Scientist: The target is a bacterial protein containing an antitoxin Xre/MbcA/ParS-like toxin-binding domain. The site lies across several of its helices, and the binder is an antibody Fv, numbered sequentially along each chain.

Target sequence: MPGAVADRLDSIKQHAGIRGREIAQLLDTTPQTVSRWQQGHVDPQPSKLQNLLTLEWLTDQLAEFFPPDQARLWLFAPHRLLGGDTPAARIQQGKHQDVLALIDQLRDGAFV

Starting design: VH: EVQLVESGAEVKKPGSSVKVSCKASGGIFSKAVISWVRQAPGQGLEWMGRIYAGDGTTRYAQKFQGRVTITADESTSTAYMELSSLRSEDTAVYYCARSISPYKPATLAYWGQGTTVTVSS VL: QSALTQPASVSGSLGQSVTISCTGTSSLIGAYNPVSWYQQHPGKAPNLMIYDSIRQPGVSNRFSGSKSGNTASLTISGLQAEDEADYYCSSSDSSDNPVFGGGTKLTVL

Folding the sequences together gives this model.
């Protein structure tokens, strides 16, 4: 169990080029909490675990199209189809479906 | 949109082989993981194996090891599944499916229309 | 005799809600092992609807996925005639190979 959470955090960091502070921001928690999850000292609450699995699922898909540094830029850059919001802002708001729709358009070859 | 188009229906005799093609469009084929899943009439889904299109690495379900060969041709964006030594119980619809990502190979997001293979004497 | 157990059939009336269960071992259905749900209409390919609790793009919010213990659940609210289909749960084994449930036929009354 602790290793499973740490592995998922490592995957997110590697695929989206983000660090624990940014993961904490995206999951509406603190960098200290993310560090304790990474170390296996505390388990995520069920709602946070659900959001962590969702974030991993998003970053795994994004990694098809971008190397880590570009994935990070994509997440934190304003986007026209989001009305000027960033994908990261939509993730923080729990609007993961908006970000999934953008990723799906990348698969169609559309610039997003 | 990712789309997978399979080859047409096949009627085969016992002891022969069948090779089904799966042409992909959308996404990046060298990042694709293509699985083959079959479904016998009135039955559930049975995973047969997969290929990582970028490097040709394959994984086969133990039940099909030795009878199934999965290949991919990046230049045509096409995956193939060949099943040998056919028996009547191999009568099924054969689907190709692309995983949501190479990091979640077991989650099959995009499916071909299916290829009916009938094995009868 | 799938390692993931689903009821063979469930039914519900138009406009009501129905829940389809999927039970397995903790290694197949646990807090850290996501469960996917597929919908299959007769004569059609399966269609990925849900990854754990996240709907695929275009999937109605009438569909929701949840887990408790070693049981995953697909809940369909506001049942419509087109929801009549076969539904499969799936998870990954320790080798990242998919494991499918036996399927549930949903009848809309």
């Amino acid at each position: 169990m602790p290793g499973a959470v740490a592995d998922r955090l490592d995957s997110i960091k590697q695929h989206a080029g983000i660090r624990g502070r940014e993961i904490a921001q995206l999951l509406d928690t603190t960098p200290q909490t993310v560090s304790r999850w990474q170390q296996g000292h505390v388990d995520p609450q069920p709602s946070k675990l659900q959001n962590l699995l969702t974030l991993e699922w998003l970053t795994d898909q994004l990694a098809e199209f971008f190397p880590p540094d570009q994935a990070r830029l994509w997440l934190f850059a304003p986007h026209r189809l989001l009305g000027g919001d960033t994908p990261a802002a939509r993730i923080q708001q729990g609007k993961h479906q908006d970000v999934l729709a953008l990723i799906d358009q990348l698969r169609d070859g559309a610039f997003v | 949109e990712v789309q997978l188009v399979e080859s047409g229906a096949e009627v085969k005799k016992p002891g022969s082989s069948v090779k089904v093609s799966c042409k992909a469009s959308g996404g990046i084929f060298s990042k694709a993981v293509i699985s083959w899943v079959r479904q016998a009439p009135g039955q559930g889904l049975e995973w047969m194996g997969r290929i990582y299109a970028g490097d040709g690495t394959t994984r086969y379900a133990q039940k099909f090891q030795g009878r199934v060969t999965i290949t991919a041709d990046e230049s045509t964006s096409t995956a193939y599944m060949e099943l040998s030594s056919l028996r009547s119980e191999d009568t099924a619809v054969y689907y190709c499916a692309r995983s949501i990502s190479p990091y979640k190979p077991a989650t099959l997001a995009y499916w071909g229309q299916g290829t009916t293979v009938t094995v009868s004497s | 005799q799938s390692a993931l157990t689903q009821p063979a059939s469930v039914s519900g009336s138009l406009g009501q809600s129905v829940t389809i269960s999927c039970t397995g071992t903790s290694s197949l259905i646990g807090a850290y092992n996501p469960v996917s749900w597929y919908q299959q209409h007769p004569g059609k390919a399966p269609n990925l609807m849900i990854y754990d609790s996240i709907r695929q793009p275009g999937v109605s919010n009438r569909f929701s996925g949840s887990k408790s213990g070693n049981t995953a659940s697909l809940t369909i609210s506001g049942l419509q005639a087109e929801d009549e289909a076969d539904y499969y749960c799936s998870s990954s084994d320790s080798s990242d190979n998919p494991v499918f449930g036996g399927g549930t036929k949903l009848t809309v009354l």

What does the site offer?

Colleague: The target presents nonpolar side chains such as L49, L53, W57 and F65, the acidic E56, D60 and E64, and the basic R8 and R107. All the structures and binding changes we discuss are computed, with no measurement to confirm them.

Scientist: What does VL S53H, in CDR-L2, do?

Colleague: It is predicted to improve binding and becomes the running best. Serine hydrogen-bonds to target Q50. Histidine rests against Q50, bonds to its backbone and also hydrogen-bonds to target T54. The larger polar ring may help here by spanning neighbouring turns of the helix.

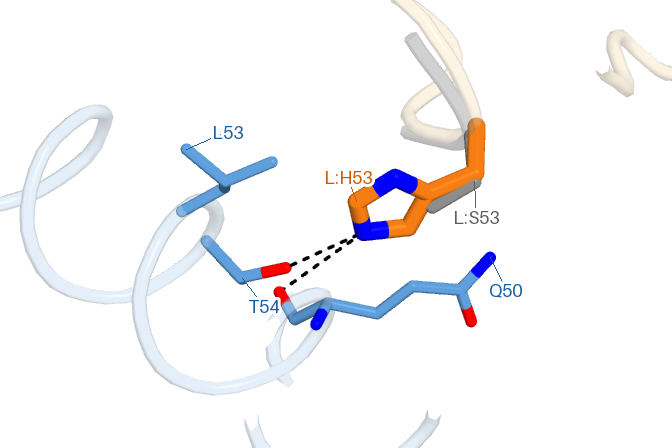
VL S53H is shown with the old side chain gray, the new one orange, and target Q50, L53 and T54 blue. These views use one predicted model apiece and draw its polar contacts as dashes; only those that persist from model to model count as bonds in the text.

Scientist: And VH R98Q, in CDR-H3?

Colleague: The predicted effect is strongly negative, so arginine stays. It forms a salt bridge with target E64, which the shorter, neutral glutamine cannot reproduce. That loss is a plausible cause, though the mutant cannot be placed reliably on the target.

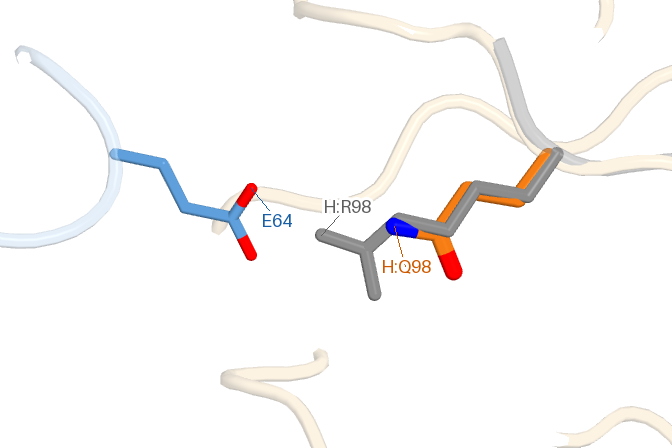
VH R98Q is overlaid on the earlier design's pose beside target E64.

Scientist: How about VH I28K, in CDR-H1?

Colleague: It badly underperforms the running best in silico and is dropped. Isoleucine lies against target E64 and F65, and its backbone hydrogen-bonds to E64. The mutant's placement is uncertain, but I suspect this spot suits a compact hydrophobic group better than a flexible charged one, despite the nearby acid.

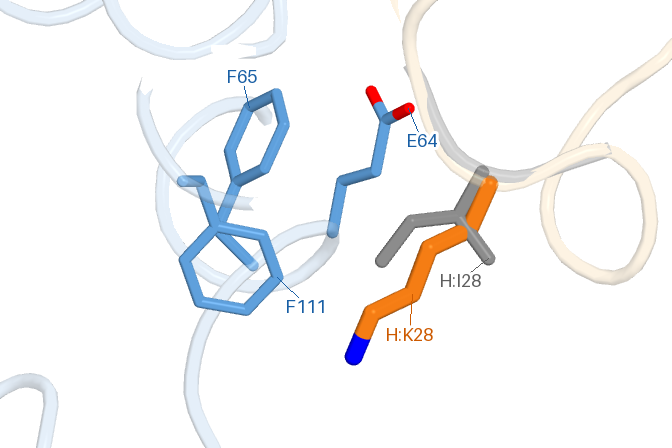
VH I28K is laid onto the earlier pose near target E64, F65 and F111.

Scientist: What happens with VH G26Y, in the same loop?

Colleague: It is predicted to be tolerated, without a gain, so glycine stays. Glycine grazes target R107, and tyrosine only brushes R107, A110 and V112. Elsewhere, VH S101 gains a hydrogen bond to the backbone of target D60, while VH I28 loses its bond to target E64. The ring seems to find little to settle against.

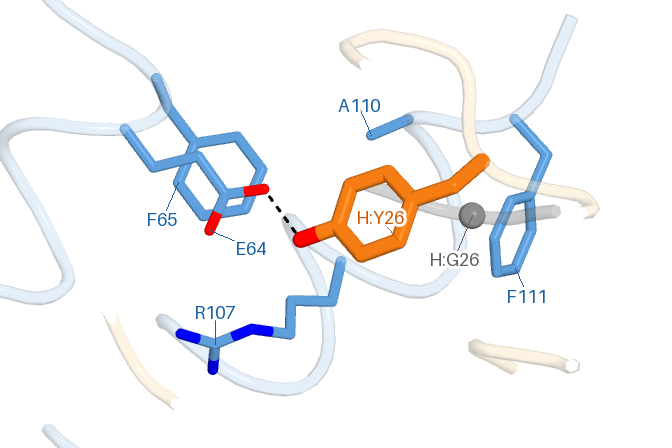
VH G26Y appears with target E64, F65, R107, A110 and F111.

Scientist: What about VL H53P together with VL R55L, both in CDR-L2?

Colleague: The pair is predicted to impair binding and is not kept. Proline still touches target Q50 but lacks histidine's hydrogen bonds to Q50 and T54. Leucine preserves the bond to target Q97, which comes from the binder's backbone. VH Y110 also stops resting against target R107. Lost hydrogen bonds or a constrained loop could be responsible, but the substitutions' effects cannot be separated.

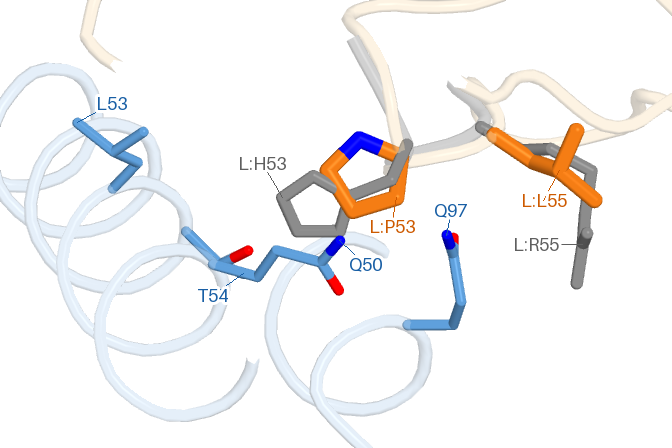
VL H53P and R55L are shown with target Q50, L53, T54 and Q97.

Scientist: And VL Y32M in CDR-L1, with VL Y51T in the framework?

Colleague: This mutant outperforms the running best in silico, and both substitutions carry forward. VL Y32 contacts target A4, V5 and L49. Methionine keeps those contacts and the backbone hydrogen bond to target R8, and also nestles against R8 and L53, perhaps because a flexible side chain follows the surface better. At VL 51, threonine touches target W57 as tyrosine does. VH K104 gains contact with W57, while VL H53 loses its bond to the backbone of target Q50. The credit belongs to the pair.

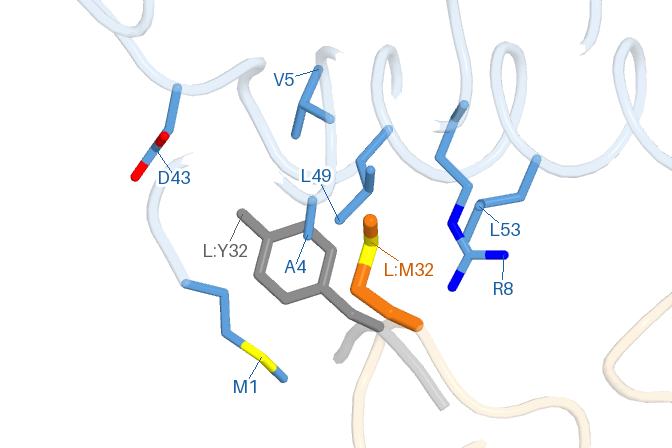
VL Y32M is shown among target residues including A4, V5, R8, L49 and L53.

Scientist: How does VH K104H in CDR-H3 fare alongside VL R55F?

Colleague: The predicted effect is negative, so neither is retained. Lysine forms salt bridges with target E56 and D60, although it sits near the like-charged R8. Histidine touches target W57 and D60 and hydrogen-bonds to D60, but the salt bridges disappear. Phenylalanine leans on target Q97 without the former backbone bond. VH S101 also loses contact with target D60, and VL P57 with target L100. Either substitution could contribute.

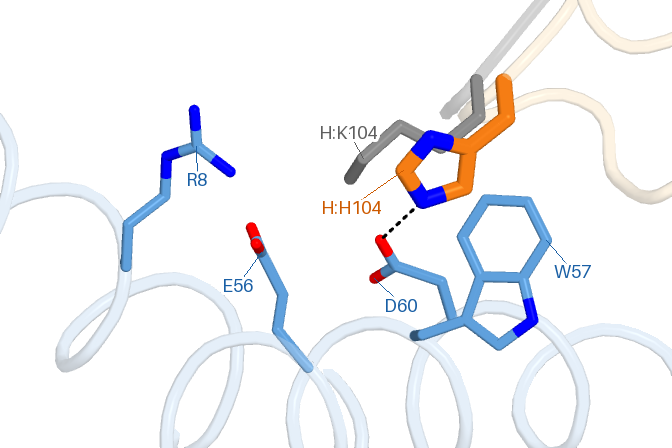
VH K104H appears beside target R8, E56, W57 and D60.

Scientist: What does VH Y110W do, at the end of CDR-H3?

Colleague: It is predicted to be advantageous and joins the running best. Tyrosine lies against target R107 and hydrogen-bonds to it. Tryptophan keeps only the packing, and the backbone bond from VH I100 to R107 goes too. A broader aromatic ring may suit arginine's flat, charged group, but the contacts alone do not explain the gain.

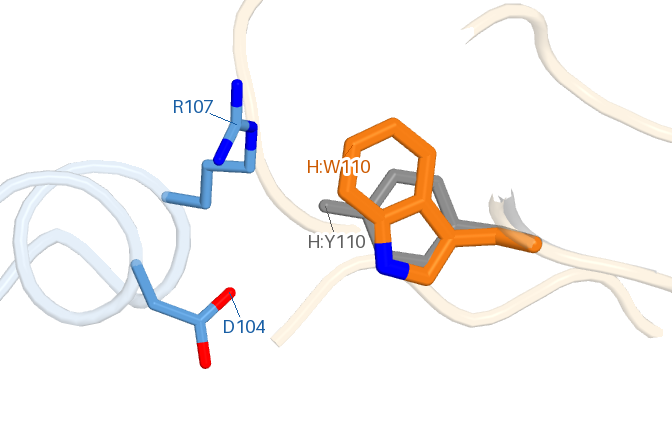
VH Y110W is shown with target D104 and R107.

Scientist: And VH S101A, in that loop?

Colleague: It is predicted to be severely damaging, so serine stays. Serine sits against target D60, whereas the mutant has no dependable bound structure. The hydroxyl may suit these polar surroundings or support the loop's shape, though that contact hardly explains so large an effect.

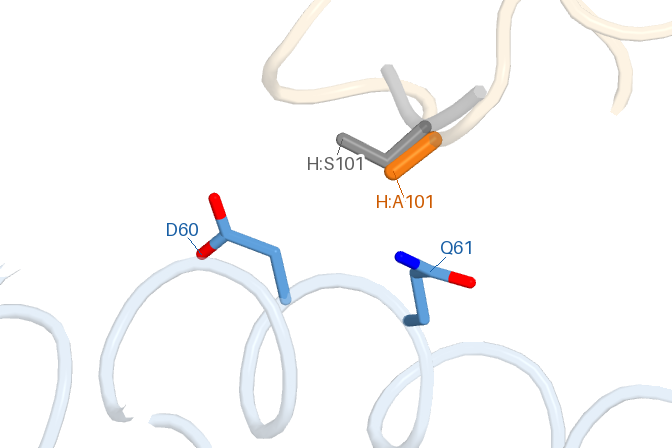
VH S101A is superimposed on the earlier pose near target D60 and Q61.

Scientist: What about VH K104S?

Colleague: It underperforms by a wide margin in silico and is discarded. Its contacts cannot be assigned with confidence. Serine is presumably too short to replace lysine against target W57, and it has no charge to pair with target E56 and D60.

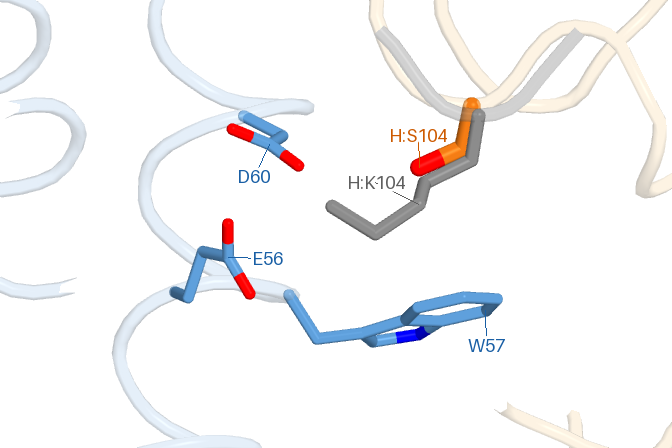
VH K104S is overlaid on the earlier pose with target E56, W57 and D60.

Scientist: Suppose VH G26F and VH S101E come together?

Colleague: They are predicted to impair binding greatly, and the running best stands. No trustworthy arrangement emerges. Glutamate would put a negative charge where serine meets target D60, so repulsion is plausible. VH G26 only skims target R107 and tolerates tyrosine, which makes phenylalanine the less likely cause without excluding it.

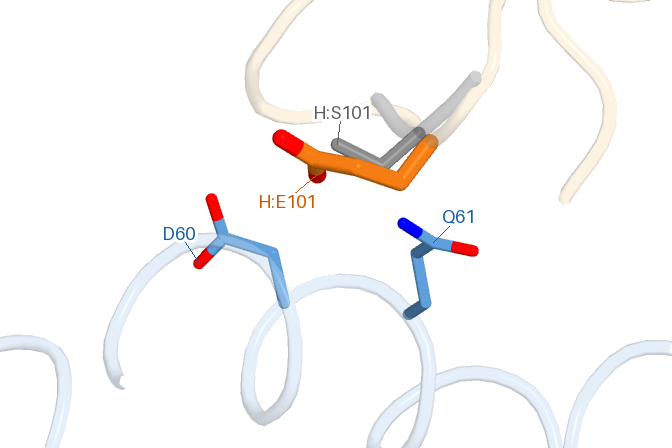
VH S101E is laid onto the earlier pose beside target D60 and Q61.

Scientist: What does VH K104H do alone?

Colleague: It is predicted to be damaging, so lysine remains. Histidine again touches target W57 and D60 and hydrogen-bonds to D60, while the salt bridges and the contact between VH S101 and D60 vanish. Being mostly neutral, it probably replaces lysine's bulk better than its charge, which would fit a milder setback than with serine.

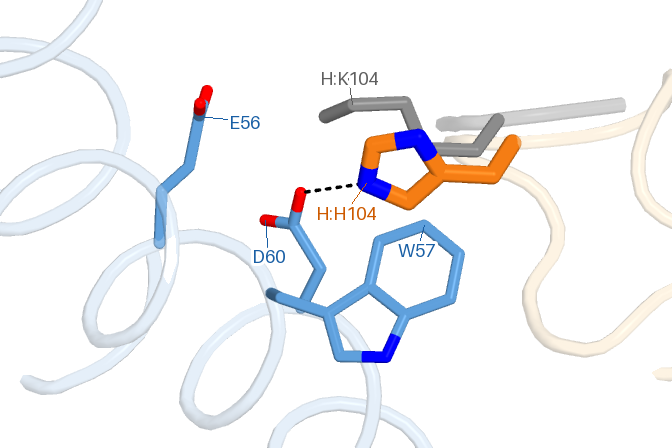
VH K104H is shown with target E56, W57 and D60.

Scientist: And VL H53S, restoring the starting residue?

Colleague: The predicted effect is about neutral, and histidine is retained. Histidine touches target Q50 and hydrogen-bonds to T54, while serine now makes no lasting contact, so the contacts do not explain the tie. Histidine's earlier advantage may depend on the surrounding design, since its bond to the Q50 backbone is already gone.

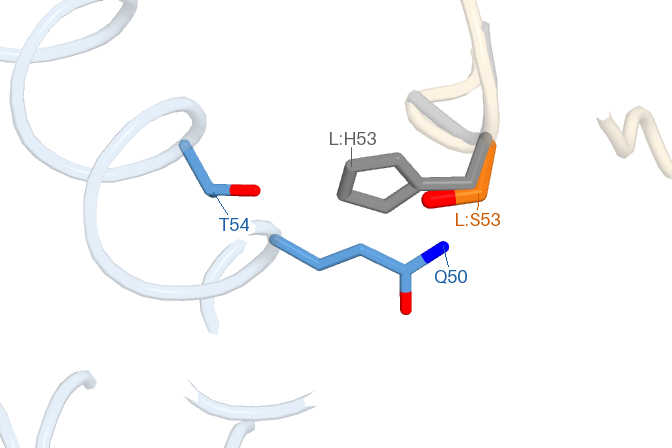
VL H53S appears beside target Q50 and T54.

Scientist: How about VL T51S, in the framework?

Colleague: The predicted effect is sharply negative, so threonine stays. Threonine contacts target W57, as the original tyrosine does, while the serine mutant's position is unresolved. Serine may offer too little nonpolar surface to sit against that ring.

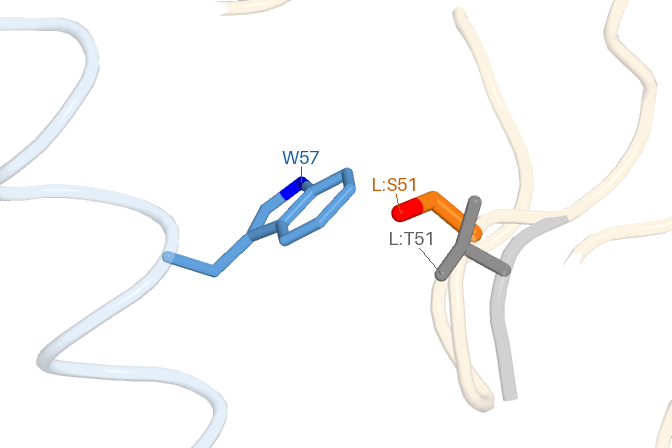
VL T51S is superimposed on the earlier pose next to target W57.

Scientist: Which design is best overall?

Colleague: The one carrying VH Y110W with VL Y32M, Y51T and S53H. It far outperforms the starting design in silico, and its interface is modelled with confidence.

Final design: VH: EVQLVESGAEVKKPGSSVKVSCKASGGIFSKAVISWVRQAPGQGLEWMGRIYAGDGTTRYAQKFQGRVTITADESTSTAYMELSSLRSEDTAVYYCARSISPYKPATLAWWGQGTTVTVSS VL: QSALTQPASVSGSLGQSVTISCTGTSSLIGAMNPVSWYQQHPGKAPNLMITDHIRQPGVSNRFSGSKSGNTASLTISGLQAEDEADYYCSSSDSSDNPVFGGGTKLTVL

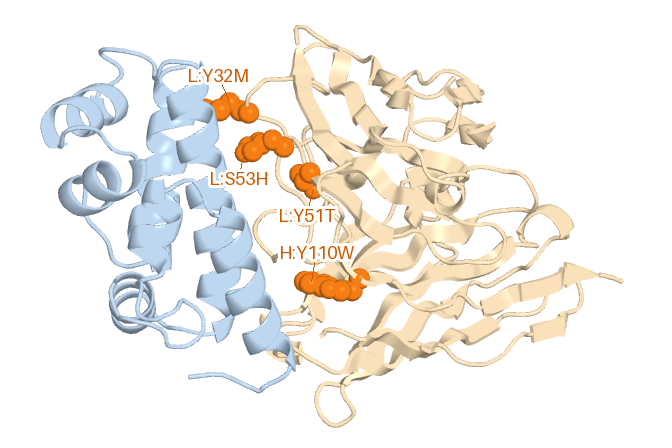
The final complex shows the target in pale blue and the binder in pale orange, with side chains that differ from the start as orange spheres.

Scientist: What does this target want from a binder?

Colleague: The predictions favor long, positive side chains facing the target's acids: VH R98 at E64, and VH K104 at E56 and D60. They also favor a small, polar serine at VH 101 beside target D60, hydrophobic VH I28 against target F65, and a large aromatic at VH 110 against target R107. VL M32 and T51 are favored as a pair, with methionine over the target's nonpolar patch around L49 and L53, and threonine joining VH I100, VH T107 and VL I54 around target W57.

There is latitude at VH 26, which tolerates tyrosine, and at VL 53, where histidine and serine fare alike in the final design. The predictions argue against removing the positive charge at VH 98 or 104, placing lysine at VH 28, replacing VH S101 with alanine or probably an acid, trimming VL 51 to serine, and combining proline at VL 53 with leucine at VL 55.